Interviewer: The target is Hfq, an RNA chaperone from Bacillales, with this sequence: MTVNQDEQLHMLWKEKRECTVITVNGVPLKGKIEAFDKFVVLVRARSGKQSMLYKHALSTIIPD

The starting binder is a nanobody of 119 residues: EVQLVESGGGLVQPGGSLRLSCAASGRTSGIIAMGWFRQAPGQEREFVALITSRDGRLDYSDSAKGRFTISRDNAKNTVYLQMNSLKPEDTGVYFCAAIVRTDDVYAYWGQGTQVTVSS

Modelled complex:
Amino acid sequence: MTVNQDEQLHMLWKEKRECTVITVNGVPLKGKIEAFDKFVVLVRARSGKQSMLYKHALSTIIPD
Amino acid sequence: EVQLVESGGGLVQPGGSLRLSCAASGRTSGIIAMGWFRQAPGQEREFVALITSRDGRLDYSDSAKGRFTISRDNAKNTVYLQMNSLKPEDTGVYFCAAIVRTDDVYAYWGQGTQVTVSS
Repeated sequence: MTVNQDEQLHMLWKEKRECTVITVNGVPLKGKIEAFDKFVVLVRARSGKQSMLYKHALSTIIPD
Repeated sequence: EVQLVESGGGLVQPGGSLRLSCAASGRTSGIIAMGWFRQAPGQEREFVALITSRDGRLDYSDSAKGRFTISRDNAKNTVYLQMNSLKPEDTGVYFCAAIVRTDDVYAYWGQGTQVTVSS
């Protein structure tokens, strides 16, 4: 059984868990899932920097 | 501080198979994922497959699903990509990547290995 991306995002968001998000071109970003909707994910780094990423540009999300 | 050495690339006919290997050395304890990305001439590098270090979760691109299998040998810090049913559009340079987490997160890359699928 494969956990889909939305279930993973919801779990990480709810638990306020730090994670690493890796883009389809291989750029890693460390932070917490602050919000997400049907198309985008907002990731906030510990520095306070917010990144908005399209879901189709993500390859892997790794809970820390 | 992580060195990655790829091998296994080559020339193969459509429908054929290749097995790529990537050995990691150096400060490997911080690696949280390893995997493969590829780049064809004139195109951006694209995700192929990734395996997470902690729980062994596998992620594949849509183009890889059902044809490619990523695996690892934890004793050797080595990941493999078994590529079956190869097509000309799979042609490109395949790069091994290691994602390392310390206080921040960083990607290390190998030099790449050429895969050519042609009649």

Where do the two meet?

Designer: Mostly on the target's strands, around T20, I22, G26, P28, K30 and S59 through I62, and on its loop residues V24, N25 and D64. The nanobody uses all three CDR loops, together with framework residues F37, R45, F47 and W109. Numbering runs sequentially along each chain and follows no antibody scheme. Every structure and binding outcome here is a computational prediction, with nothing measured.

Interviewer: What does D59Y do in the binder's CDR2?

Designer: D59 rests against target T60 and hydrogen-bonds to it. With tyrosine, predicted binding is about the same, so the starting design remains the parent sequence, the one each new variant is built on. Y59 still touches T60 and bonds to the backbone of target I61, but binder R57 loses its own bond to that backbone, so the changes may cancel.

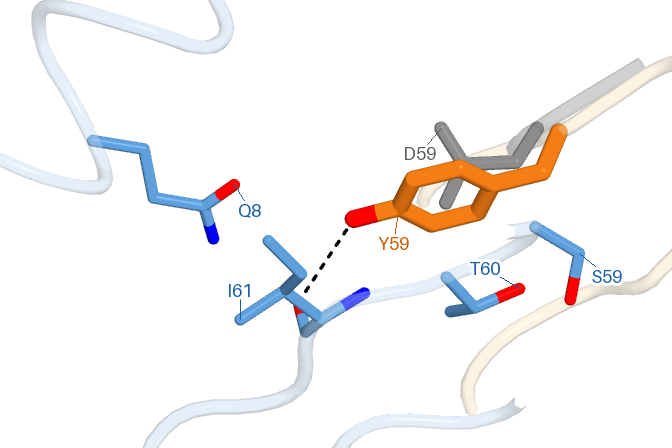
D59Y near target Q8, S59, T60 and I61, with the old side chain gray, the new one orange and target residues blue. These views use one predicted model apiece and draw its polar contacts as dashes; some don't hold up in repeat predictions, and the text doesn't count them.

Interviewer: And R101N, in CDR3?

Designer: R101 lies against target K30 and D64, forming a salt bridge with D64. The variant is expected to be a stronger binder and becomes the parent sequence. N101 hydrogen-bonds to both residues and stays against K30. A neutral amide probably suits this mixed pair of charges better than arginine, which puts a positive charge beside the lysine.

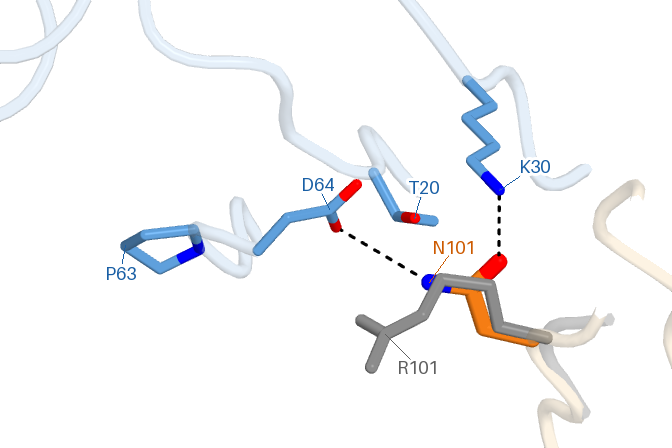
R101N with target T20, K30, P63 and D64.

Interviewer: What about D59Q?

Designer: This replaces the aspartate bonded to target T60, and the modelled interaction hardly changes. Q59 touches T60 without the hydrogen bond, and binder L50 loses contact with target I22. The bond appears dispensable, but the swap is not kept.

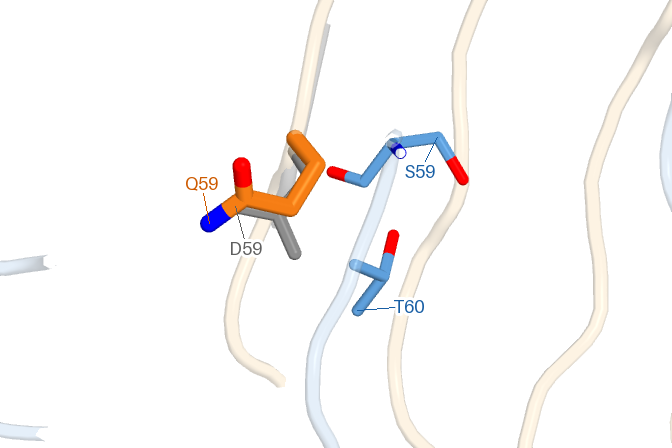
D59Q beside target S59 and T60.

Interviewer: How does R57F fare?

Designer: R57, in CDR2, donates a hydrogen bond to the backbone of target I61. The variant scores level with the parent sequence, which stays. Phenylalanine cannot make that bond and only grazes target T2, while binder L50 again leaves target I22. The arginine seems to contribute little overall.

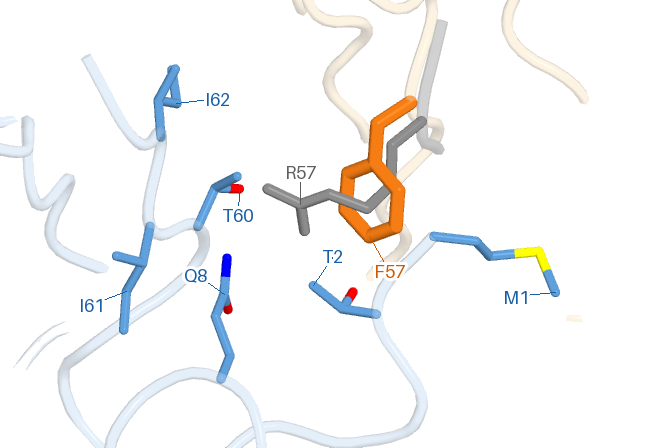
R57F with target T2, Q8, T60, I61 and I62.

Interviewer: What happens with the pair D59G/T102A?

Designer: D59 bonds to target T60, and T102 in CDR3 has a backbone hydrogen bond with target K30. Predicted binding holds steady, and neither swap is carried forward. G59 makes no lasting contact, while A102 keeps the backbone bond, which evidently does not need the threonine side chain.

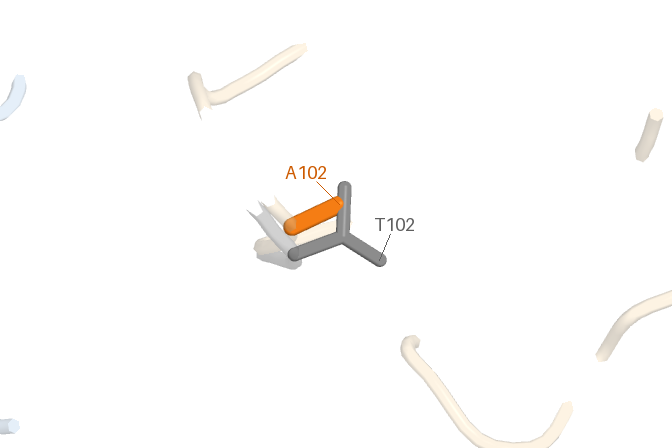
T102A, with no target residue near enough to draw.

Interviewer: And A107L?

Designer: A107, in CDR3, sits against target P28. The variant comes out far behind in the prediction and is dropped. Leucine touches target G26 as well as P28. Elsewhere, binder R57 gains a bond to target T60 and binder V105 reaches target T20, while binder L50 loses target I22. These contacts do not explain so large a loss, though the extra bulk may shift how the nanobody sits.

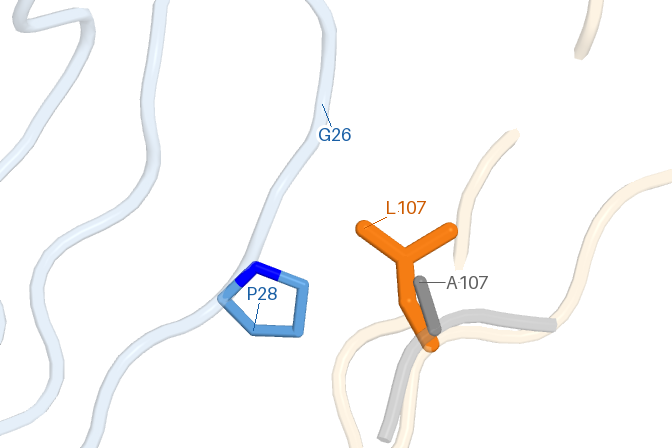
A107L beside target G26 and P28.

Interviewer: What does T52W do?

Designer: T52, in CDR2, leans on target I62. With tryptophan, the design is expected to be a much weaker binder, so the parent sequence stands. No reliable arrangement of the complex emerges, leaving no new contacts to read. The large indole ring plausibly lacks room there.

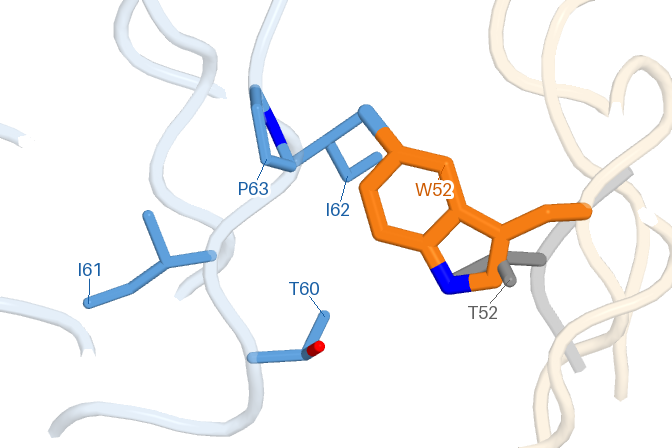
T52W with target T60, I61, I62 and P63.

Interviewer: How about R57I/V105E?

Designer: R57 bonds to the backbone of target I61, and V105 in CDR3 lies across target P28, L29 and K30. The modelled interaction gets far weaker, with no trustworthy placement of the binder, and the pair is discarded. Since position 57 tolerates phenylalanine, I suspect the cost of burying glutamate's charge where valine sits, but neither swap is tested alone.

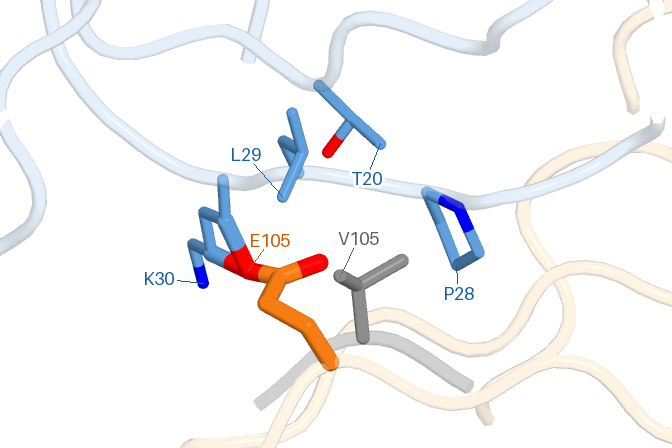
V105E with target T20, P28, L29 and K30.

Interviewer: And R57S/Y106R?

Designer: R57 has that same bond to target I61, while Y106 in CDR3 just brushes target P28. The prediction is essentially a tie, leaving the parent sequence in place. S57 has no stable contact, and R106 skims P28 as the tyrosine does. Neither side chain seems central to the interface.

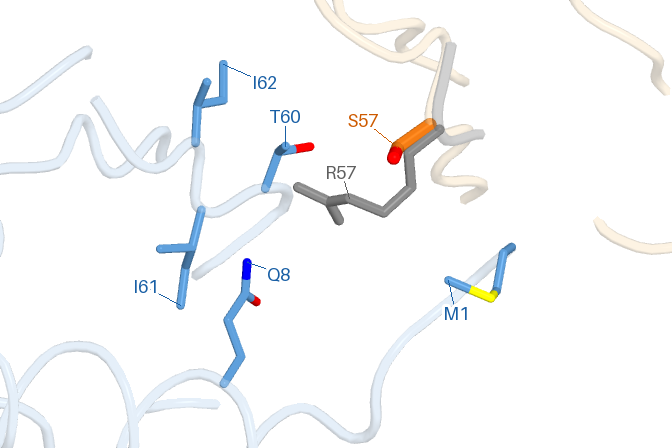
R57S near target M1, Q8, T60, I61 and I62.

Interviewer: What comes of T52I/N101D?

Designer: T52 touches target I62, and N101 hydrogen-bonds to target K30 and D64. Together the swaps are predicted to boost binding, and both enter the parent sequence. I52 meets I62 with a fully nonpolar side chain of moderate size. D101 forms a salt bridge with K30, although it lies near the like charge of D64, and binder R54 gains a bond to the backbone of target P63. Better hydrophobic packing, the charge pair or both could be responsible.

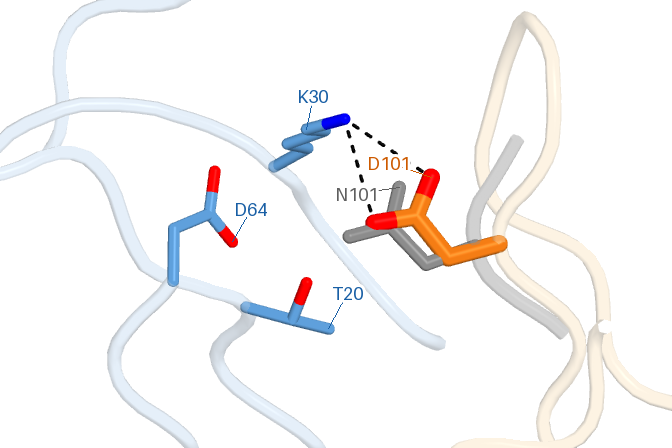
N101D with target T20, K30 and D64.

Interviewer: What about A33D/L50Q?

Designer: A33 in CDR1 is in faint contact with target I62, and L50 in CDR2 rests on target I22 and T60. This variant scores far below the parent sequence and is set aside. The complex cannot be modelled with confidence. Both swaps bring polar groups toward the target's isoleucines, where they may lose water without finding partners, but the blame cannot be divided.

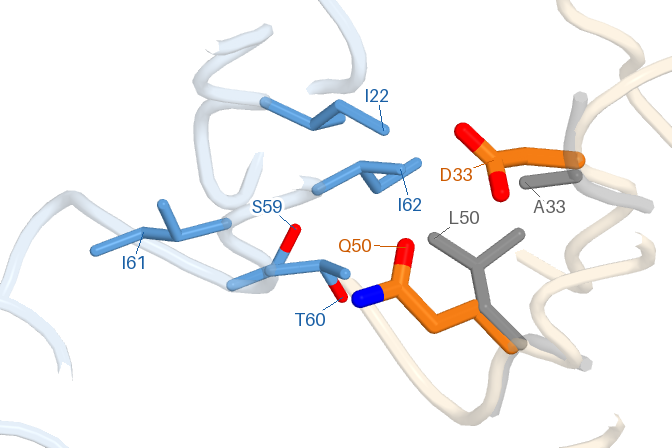
A33D/L50Q laid onto the earlier design's pose, with target I22, S59, T60, I61 and I62.

Interviewer: How does I99Y fare?

Designer: I99, in CDR3, contacts target I22. Tyrosine comes out ahead in the prediction and joins the parent sequence. It keeps I22, extends to target G26 and P28, and hydrogen-bonds to the G26 backbone. Some packing is lost, as binder I32, D101 and V105 ease away from target T20, K30 and L29, respectively. A ring that covers more surface and anchors its hydroxyl likely outweighs that.

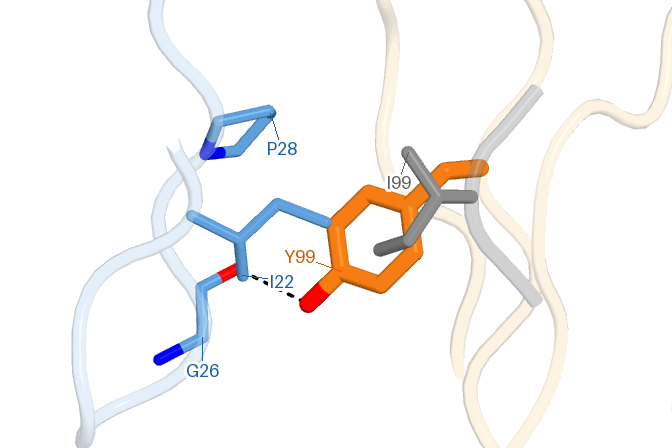
I99Y with target I22, G26 and P28.

Interviewer: And L50V?

Designer: L50 spans target I22 and T60. Predicted binding is about unchanged, so leucine stays. The shorter valine reaches only T60, and binder D59 loses its bond to that residue. A smaller hydrophobic side chain apparently suffices here.

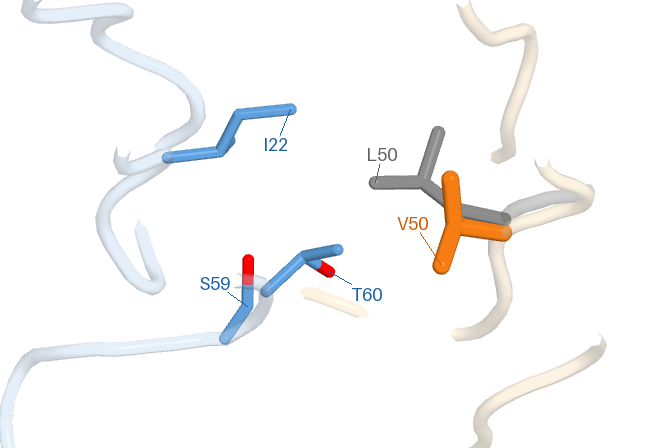
L50V near target I22, S59 and T60.

Interviewer: What does D104Q/V105T do?

Designer: In CDR3, D104 only grazes target K30, while V105 lies against target T20, P28 and K30. The variant scores about even with the parent sequence and is not adopted. Q104 remains peripheral. T105 keeps T20 and P28 and adds a hydrogen bond to T20. Binder T102 gains a backbone bond with target K30, and binder L50 loses target I22. Threonine is shaped much like valine, which may be why it fits.

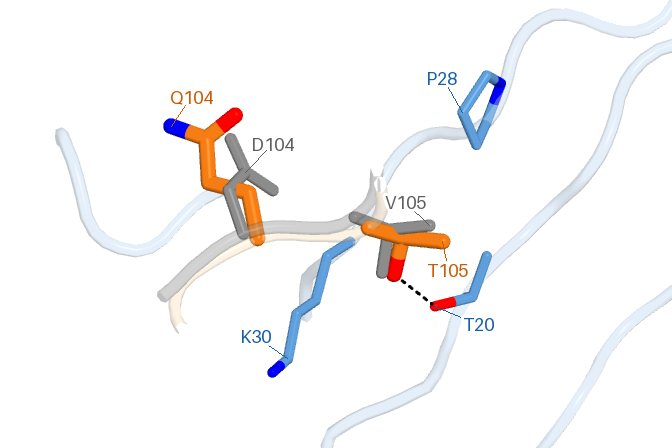
D104Q/V105T with target T20, P28 and K30.

Interviewer: And D59S/V105M?

Designer: D59 bonds to target T60, and V105 covers target T20, P28 and K30. The pair is predicted to diminish binding, so it is not kept. Yet the new serine touches and bonds to T60 and also bonds to the backbone of the target's own S59. M105 retains valine's partners, and binder I32 regains target T20. The contacts do not account for the loss. Methionine's length and flexibility might, but it is not tested alone.

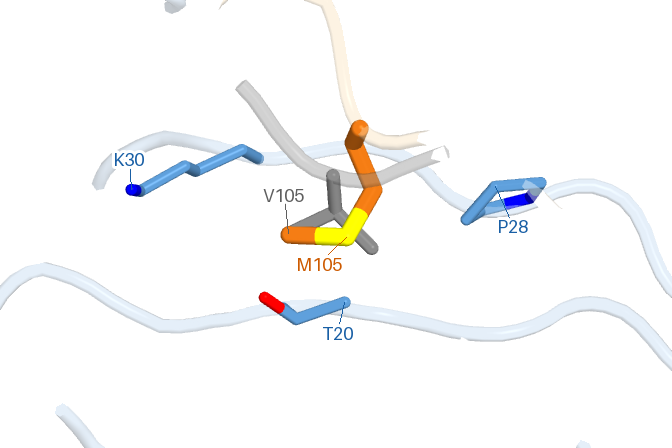
V105M beside target T20, P28 and K30.

Interviewer: What happens with R54D/D101S?

Designer: R54 in CDR2 bonds to the backbone of target P63 but sits near the positive target R17. D101 pairs with target K30 but sits near the negative target D64. The modelled interaction is about as strong as before, and the parent sequence holds. D54 makes no persistent contact, and S101 hydrogen-bonds to K30. Binder I32, T102 and V105 pick up contacts with target T20, K30 and L29, respectively. Lost attractions and relieved repulsions may roughly balance.

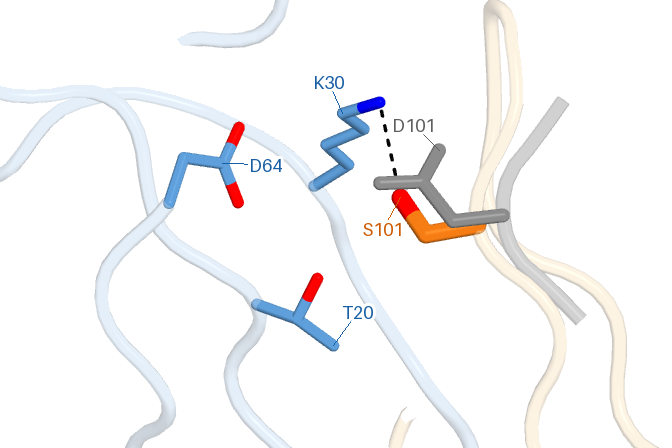
D101S, from the paired variant, with target T20, K30 and D64.

Interviewer: And D101S by itself?

Designer: It replaces the aspartate lying between target K30 and D64. The variant comes out level in the prediction, so D101 stays. Serine hydrogen-bonds to K30, binder I32 and T102 gain the same contacts as in the pair, and binder D103 forms a salt bridge with target R46. This suggests that a short polar residue is enough at 101, with or without a negative charge.

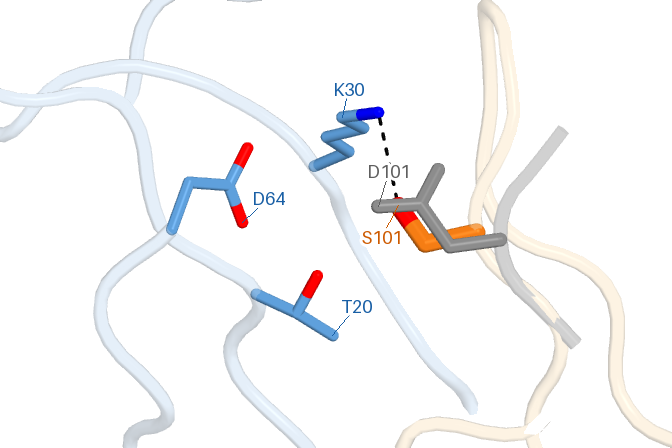
D101S alone, with target T20, K30 and D64.

Interviewer: What about Y99W?

Designer: Y99 covers target I22, G26 and P28 and bonds to the G26 backbone. With tryptophan the modelled interaction gets weaker, so tyrosine is retained. W99 makes all the same contacts. Binder I32 and I52 gain target T20 and T60, respectively, and binder L50 loses target I22. That offers no clear explanation, though the larger ring may fit less comfortably.

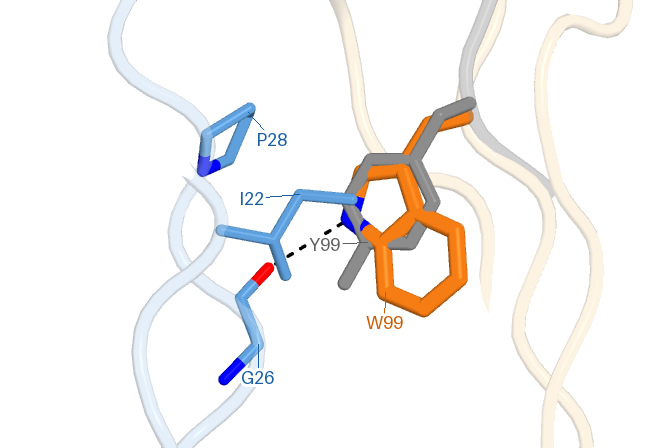
Y99W with target I22, G26 and P28.

Interviewer: Which design is best overall?

Designer: The one carrying T52I/I99Y/R101D relative to the start. It is expected to be a much stronger binder than the starting design, and its interface is modelled with confidence.

Its sequence is: EVQLVESGGGLVQPGGSLRLSCAASGRTSGIIAMGWFRQAPGQEREFVALIISRDGRLDYSDSAKGRFTISRDNAKNTVYLQMNSLKPEDTGVYFCAAYVDTDDVYAYWGQGTQVTVSS

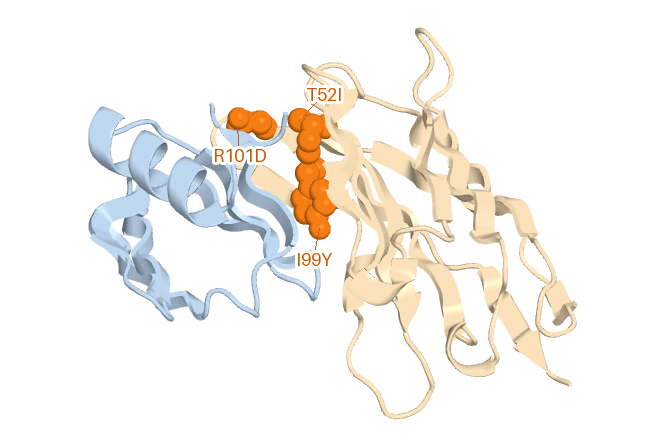
The whole final complex, with the target pale blue, the binder pale orange and the side chains that differ from the start as orange spheres.

Interviewer: So what does this target want from a binder?

Designer: The predictions favor closely fitted, mostly nonpolar side chains over target I22, P28 and I62. At binder position 99 they prefer tyrosine, which spans target I22 and P28 and bonds to the G26 backbone, over isoleucine or tryptophan. At 101 they favor a short polar partner for target K30: asparagine beats arginine, and aspartate and serine do about equally well. Isoleucine at 52 suits target I62, although its gain is seen only alongside N101D. Leucine or valine serves at 50, valine or threonine at 105, and alanine at 107.

Binder F37, R45, F47 and W109 hold target V24 through G26 in both the starting and final models, but no swap tests them. Binder positions 54, 57, 59, 102, 104 and 106 each accept changes with little predicted effect.

The predictions argue against bulk such as tryptophan at 52 or leucine at 107. Less certainly, because the evidence comes from pairs, they disfavor glutamate or methionine at 105 and charged or polar groups at 33 and 50. Extra contacts alone do not promise stronger predicted binding: each side chain's size and polarity must suit the patch it covers.